Side-chain requirements of a minibinder against a multi-ubiquitin domain-containing protein

The site on this multi-ubiquitin domain-containing protein from Actinomycetes posed a problem of mixed chemistry. Its strands and loops placed nonpolar side chains and glycines among acidic and basic groups, so a binder had to cover hydrophobic surface while leaving nearby charges paired or in contact with water.

Target sequence: MSNTISADQADSRAASAGKPQRSYEIAVNGELSEVQNERMTFDQVVAIAYPVPPGPDTVYTVTFRGAKGRHHEGELAAGESVIVKKKGTAFDVTPTGKS

Starting sequence of the 66-residue minibinder: SLLRELYDLAYRNLSPRGRRALERIANGGGSPRETAEWIYIVFREQFRDPEALREFRRIYRRIKAQ

Structure prediction before any mutation:
């Protein structure tokens, strides 16, 4: 029995069990995504929806529903964030800009 | 059932990517009511056909009224 060096086995359970202990299932434009932090910013949501931007001057409208807090749905403005549920929060990202 | 009707309507009106998401939601292990709510929240903005969207909303309202 004897092994003494168990530190990497025992203590790394929280850190090296893979991802963070939190994962959140959200929807963006009708597709499910898993994120690791409950706080989702405008920029993060847009990047999920359009990882390759349609153009350099694109302006986006982001709406959400099913979020935590007093405002469960509404518009997410640039520079703002929402707190998502473990499951049940959805976003829609619509390009509304012009050249 | 009303959940089955909601599911089938969404399935007929979604893209292949939307259908994959719908299948994942349906297999997610939640109660029928939780599943219907998630389907509705995810897909209520994804329909192109306004008639299908109206019917989708109508079915969901009936589920909520139970």
């Amino acid at each position: 029995m004897s092994n003494t060096i168990s530190a990497d086995q025992a203590d790394s359970r929280a850190a090296s069990a893979g991802k963070p202990q939190r994962s959140y299932e959200i929807a963006v434009n009708g597709e499910l995504s898993e994120v690791q932090n409950e706080r989702m910013t405008f920029d993060q949501v847009v990047a999920i929806a359009y990882p390759v931007p349609p153009g350099p001057d694109t302006v986006y409208t982001v709406t959400f529903r099913g979020a935590k807090g007093r405002h469960h749905e509404g518009e997410l403005a640039a520079g703002e964030s929402v707190i998502v549920k473990k499951k049940g929060t959805a976003f829609d990202v619509t390009p509304t800009g012009k050249s | 059932s009303l959940l089955r009707e909601l599911y089938d309507l969404a399935y007929r009106n979604l893209s292949p990517r939307g259908r994959r998401a719908l299948e994942r939601i349906a297999n997610g292990g939640g109660s029928p009511r939780e599943t219907a709510e998630w389907i509705y929240i995810v897909f209520r903005e994804q329909f192109r056909d306004p008639e299908a969207l109206r019917e989708f909303r109508r079915i969901y309202r009936r589920i909520k009224a139970q």

Initially, the binder's second helix set R17 against target E31, and R24 and I25 against target L32. Its third helix contributed W38 and residues 41 to 46. Each mutant carried one binder substitution and was compared with the working design, the best found up to that point. All structures and changes in binding were computed, and none was measured.

1. Substituting I to F at position 25 was predicted to leave the binder holding the target far less tightly. I25 had rested against target L32, whereas the mutant could not be placed reliably on the target. Both side chains were hydrophobic, suggesting that the size or shape of the ring was at fault.

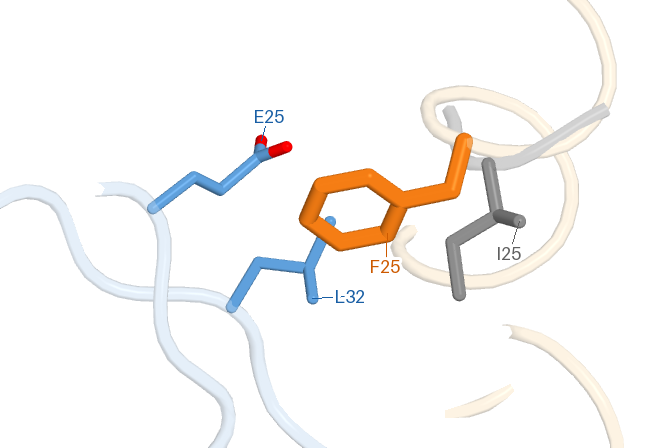
I to F at position 25, overlaid on the earlier design's pose, with the old side chain gray, the new one orange and target E25 and L32 blue. The close-ups each come from a single predicted structure, whose polar contacts are dashed; the discussion ignores those that don't recur across predictions.

2. With Q to Y at position 46, modelled engagement of the target waned. Q46 had contacted target N29 and G30 and hydrogen-bonded to target D92. Tyrosine kept a bond to D92 and added one to the G30 backbone, while binder R17 gained one to the N29 backbone. However, binder V42 and F43 lost their packing against G30, as did binder R44 against target R65. Accommodating the ring apparently cost more than the new bonds returned.

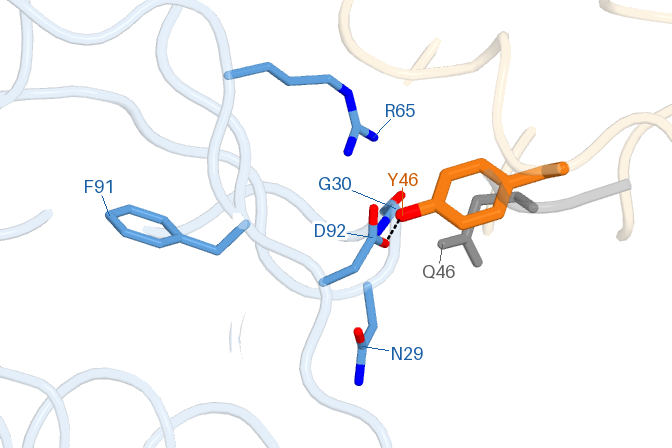
Q to Y at position 46, with target N29, G30, R65, F91 and D92.

3. On substituting E to L at position 45, predicted binding went down sharply. E45 had lain against target R65 and D92, and no dependable complex emerged with leucine. A purely nonpolar side chain was probably ill suited to these charged neighbours.

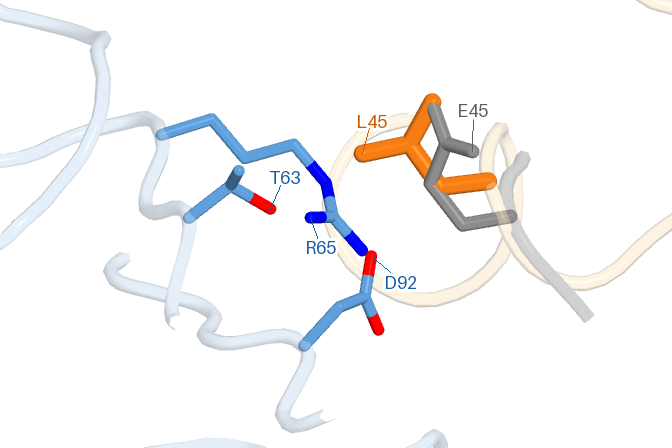
E to L at position 45, with target T63, R65 and D92.

4. For E to Y at position 45, computed affinity decreased greatly. The glutamate's contacts with target R65 and D92 again gave way to an uncertain binding mode. A polar hydroxyl on a large ring seemed unable to replace a flexible, negatively charged side chain beside the arginine.

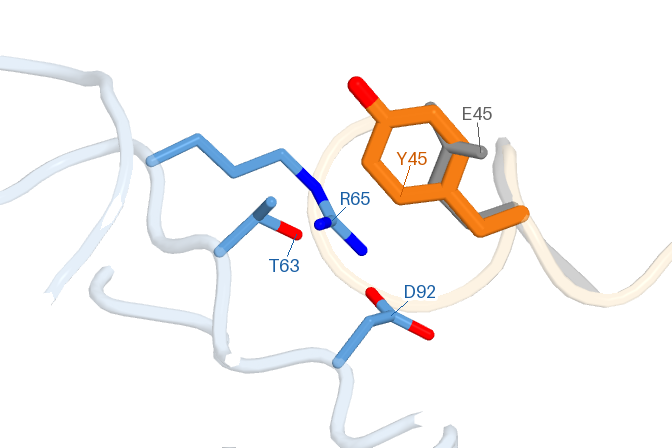
E to Y at position 45, overlaid on the earlier pose, with target T63, R65 and D92.

5. The mutant with R to I at position 17 was predicted to bind far more loosely than the working design. R17 had packed against target E31 and formed a salt bridge with it, while isoleucine left the binder's placement unresolved. This did not prove the bridge necessary, since a hydrophobic group beside the carboxylate could itself have been the liability.

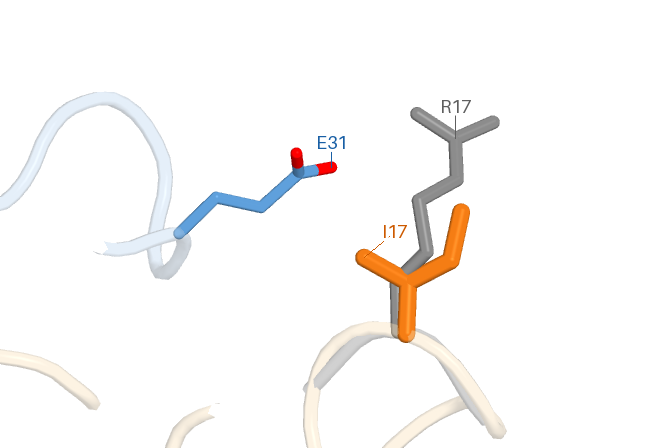
R to I at position 17, overlaid on the earlier pose, with target E31.

6. Substituting R to M at position 24 was expected to leave the binder attached much less tightly. R24 had combined a salt bridge to target E25 with packing against target L32, and the mutant had no well-defined position on the target. Methionine could mimic arginine's aliphatic stem but not its charge, which may have mattered near this acidic residue.

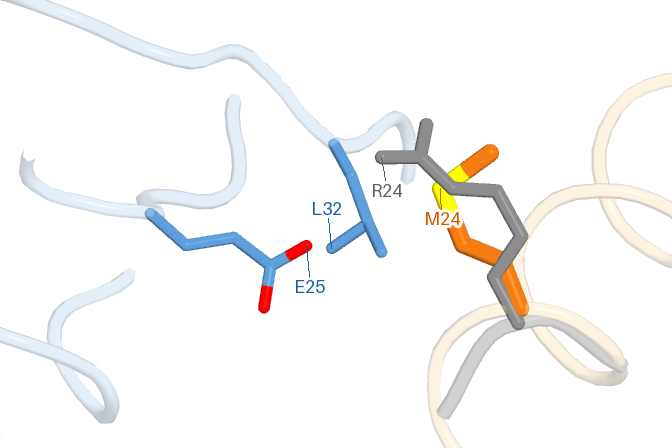
R to M at position 24, overlaid on the earlier pose, with target E25 and L32.

7. With R to G at position 17, predicted engagement persisted essentially unchanged. Glycine only grazed target G30 and E31, so the salt bridge to E31 appeared dispensable. The earlier loss with isoleucine therefore more plausibly reflected what had been added than what had been removed. The working design kept R17.

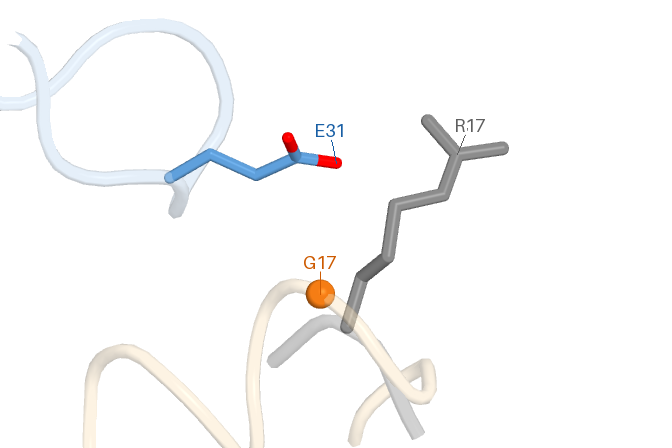
R to G at position 17, with target E31.

8. On substituting R to D at position 44, computed binding went down. R44 had formed a salt bridge with target E73 and lain against target R65 despite their like charges. Aspartate, although complementary in charge to R65, scarcely reached it. Binder W38 gained contact with target E25, but binder E45 lost contact with target D92. Arginine's reach and its pairing with E73 seemed to outweigh the repulsion.

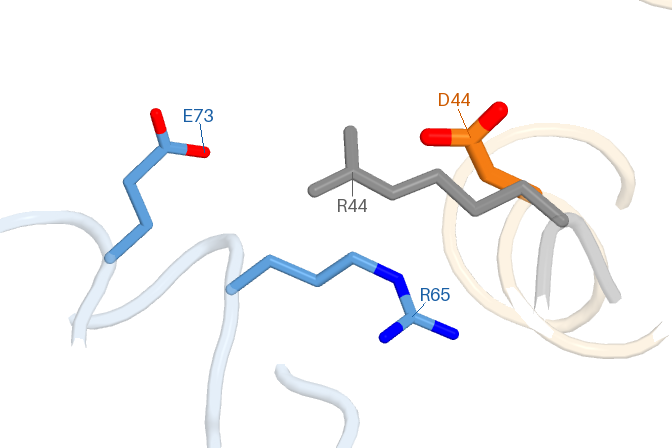
R to D at position 44, with target R65 and E73.

9. For V to L at position 42, predicted affinity decreased steeply. V42 had sat against target A27 and G30, with its backbone hydrogen-bonded to target R65. Leucine yielded no trustworthy arrangement of the two chains, perhaps because the helix approached these small residues too closely to admit another carbon.

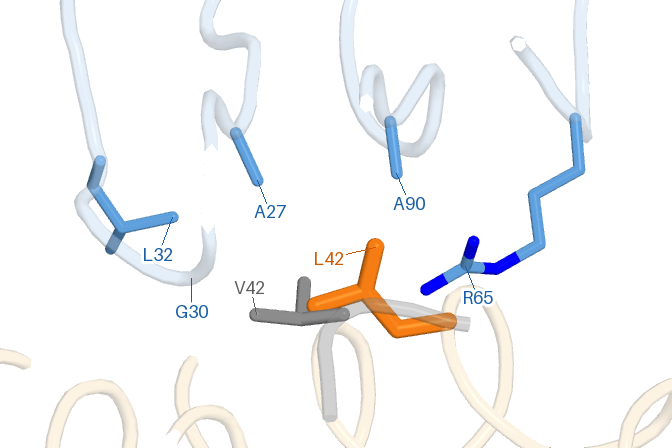
V to L at position 42, with target A27, G30, L32, R65 and A90.

10. The mutant with F to Y at position 43 was modelled as a looser binder than the working design. Tyrosine preserved the packing against target G30 and added a hydrogen bond to its backbone. Binder W38 gained contact with target E25, while binder E45 lost its packing against target D92 and had its charge close to that carboxylate. This repulsion, or the cost of desolvating the hydroxyl, may have outweighed the new bond.

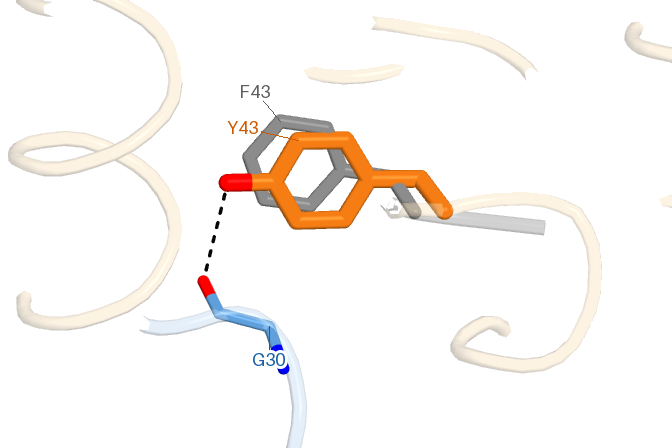
F to Y at position 43, with target G30.

11. Substituting V to A at position 42 was predicted to leave the binder holding the target far more tightly. In place of valine's packing and backbone hydrogen bond, alanine made only glancing contact with target A27, G30, R65 and A90. The gains appeared at binder W38, which now packed against target E25 and A27 and hydrogen-bonded to E25. Removing bulk probably let the tryptophan seat more fully, consistent with the opposite effect of leucine. This mutant became the working design.

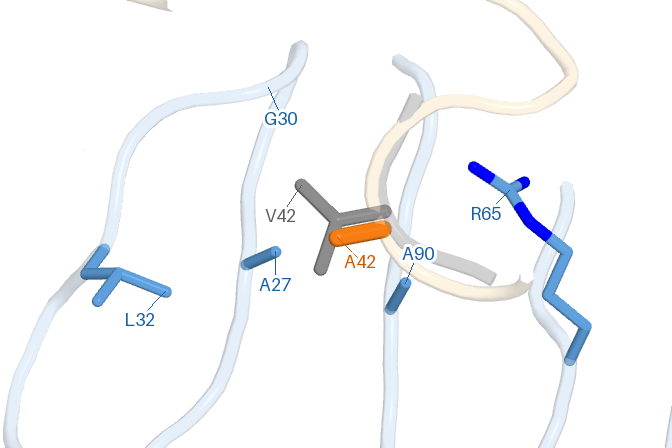
V to A at position 42, with target A27, G30, L32, R65 and A90.

12. With I to K at position 41, made in the design now carrying A42, modelled engagement waned severely. I41 had packed against target R65 and hydrogen-bonded to it through the binder's backbone. The lysine mutant lacked a credible bound arrangement, plausibly because a hydrophobic contact had become a positive charge next to the arginine.

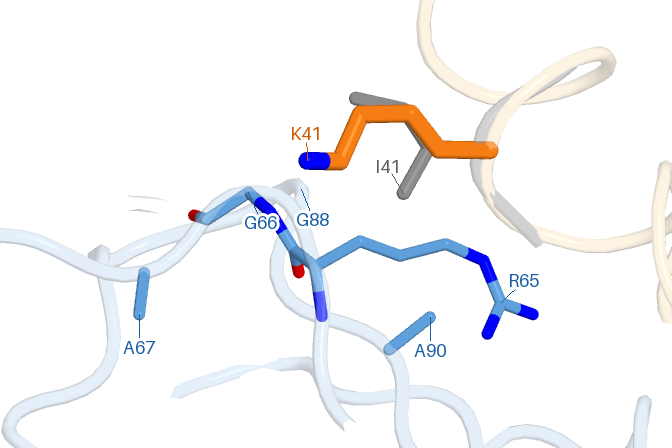
I to K at position 41, overlaid on the earlier pose, with target R65, G66, A67, G88 and A90.

13. On substituting A to M at position 21, predicted binding went down sharply. In the working design, A21 on the second helix touched target L32. With methionine the complex became uncertain, suggesting that even a flexible hydrophobic chain was too long for the space.

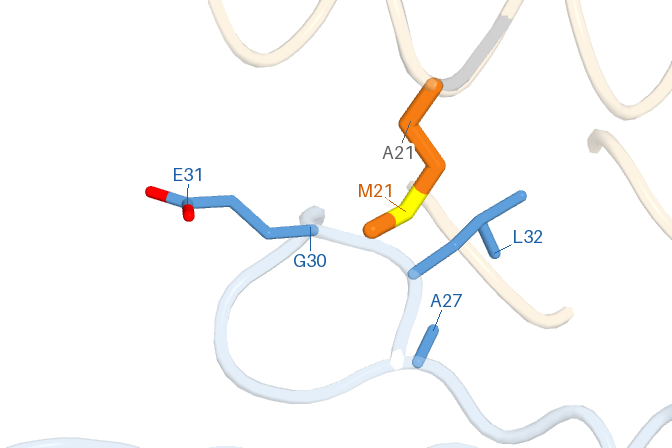
A to M at position 21, overlaid on the earlier pose, with target A27, G30, E31 and L32.

14. For A to Y at position 21, computed affinity decreased greatly. A rigid ring replaced the methyl group that had met target L32, and no reliable interface remained to inspect. Crowding against the target strand was the likeliest explanation.

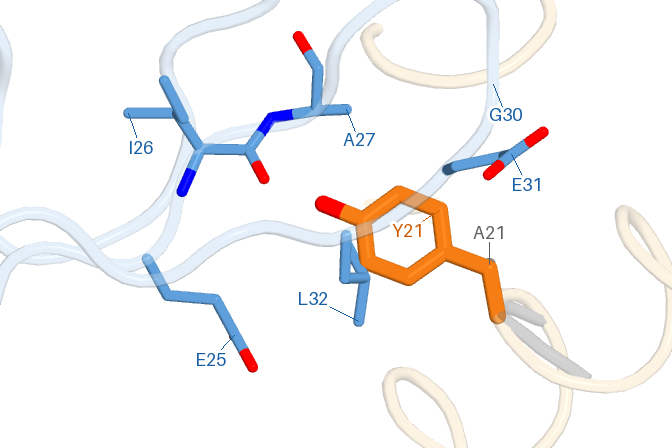
A to Y at position 21, overlaid on the earlier pose, with target E25, I26, A27, G30, E31 and L32.

15. The mutant with R to M at position 17 was expected to bind far more loosely than the working design. Arginine had paired with target E31, whereas methionine, like isoleucine, left the binding mode in doubt. Because glycine had been tolerated, albeit before A42 was introduced, nonpolar bulk beside E31 seemed more harmful than the loss of charge.

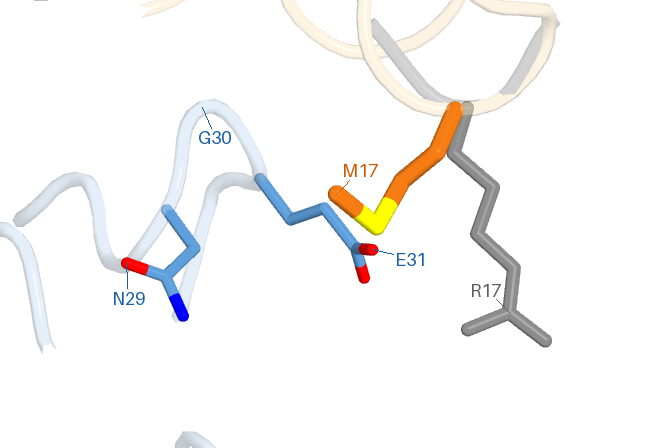
R to M at position 17, overlaid on the earlier pose, with target N29, G30 and E31.

16. Substituting A to L at position 21 was predicted to leave the binder attached much less tightly. Leucine might have extended alanine's hydrophobic contact with target L32, but the mutant could not be positioned with any assurance. Matching chemistry apparently did not compensate for excess volume.

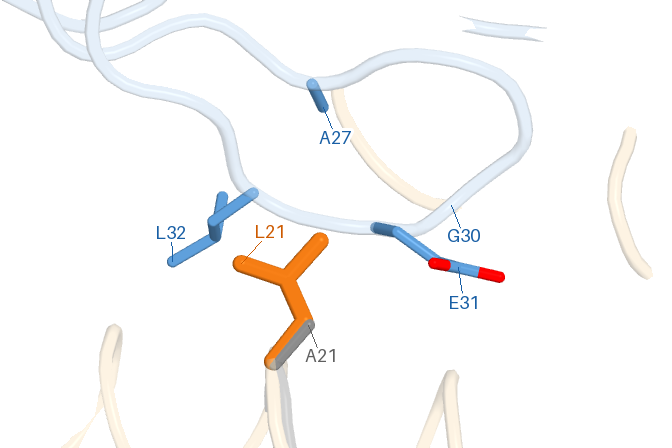
A to L at position 21, overlaid on the earlier pose, with target A27, G30, E31 and L32.

17. With A to V at position 21, computed engagement waned drastically. Even this modest enlargement of the side chain facing target L32 gave no convincing complex. Valine's low helix propensity may have contributed, but lack of room would account for all four substitutions at this position.

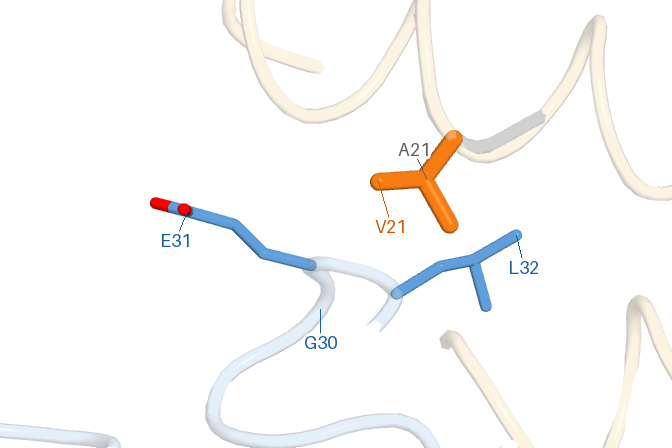
A to V at position 21, overlaid on the earlier pose, with target G30, E31 and L32.

18. On substituting F to L at position 43, predicted binding went up. Leucine lay against target G30 just as phenylalanine had, so the contacts did not explain the gain. A smaller aliphatic group may simply have fitted the loop more comfortably. L43 joined A42 in the working design.

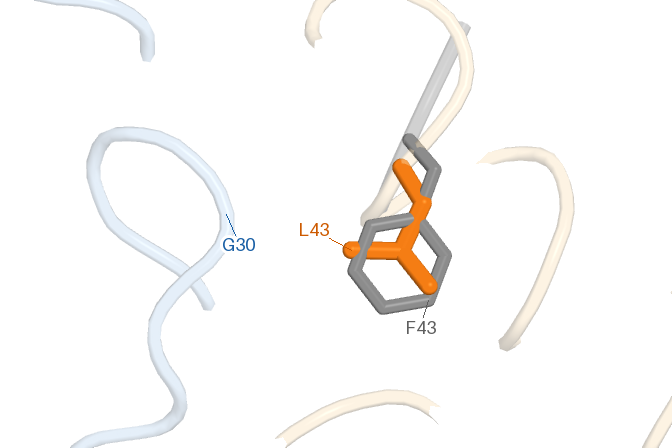
F to L at position 43, with target G30.

19. For R to S at position 44, modelled affinity decreased. Serine lost the salt bridge to target E73 and only brushed target R65, against which arginine had packed. As with aspartate, relief of the like-charge repulsion seemed insufficient to repay these losses, and R44 was retained.

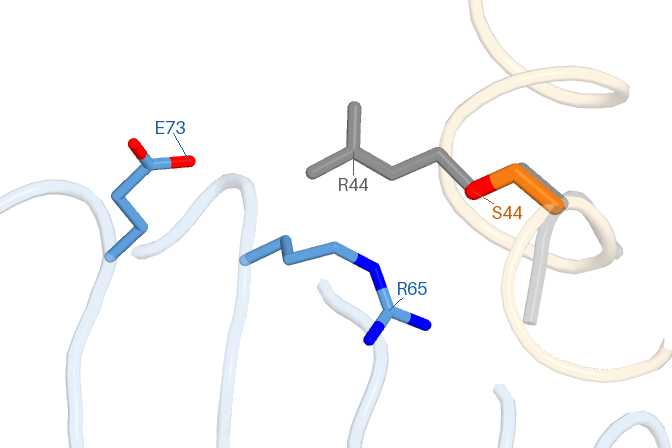
R to S at position 44, with target R65 and E73.

The best design overall carried V to A at position 42 and F to L at position 43. It was predicted to bind far better than the starting design, and its interface was modelled with confidence.

Final sequence: SLLRELYDLAYRNLSPRGRRALERIANGGGSPRETAEWIYIALREQFRDPEALREFRRIYRRIKAQ

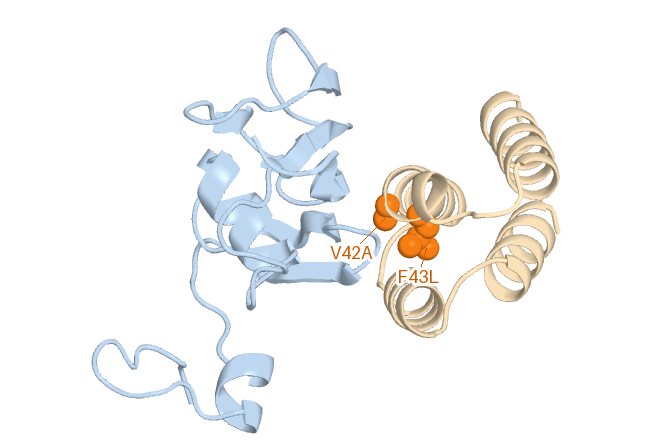
The whole final complex, with the target pale blue, the binder pale orange and the substituted side chains A42 and L43 as orange spheres.

Taken together, the predictions favored one large anchor with small residues nearby. Binder W38, never itself substituted, spread across target E25, I26, A27, L32 and the stretch from K87 to T89. Alanine was preferred at binder positions 21 and 42, where every larger side chain tested fared much worse. Aliphatic residues suited the surrounding contacts, with binder I25 on target L32, binder I41 on target R65 and binder L43 on target G30.

Among the polar positions, the predictions favored long side chains: binder R44 reaching target E73, binder E45 beside target R65, and binder Q46 hydrogen-bonded to target D92. Arginine was also preferred to methionine at position 24, although in the final design it packed against target L32 without its original salt bridge. Position 17 accepted arginine or glycine. The substitutions to avoid were added bulk at 21 or 42, aromatic rings at 25, 43, 45 or 46, hydrophobic chains at 17, 24 or 45, lysine at 41, and short side chains at 44. In these models, a close fit appeared to count for more than an added hydrogen bond.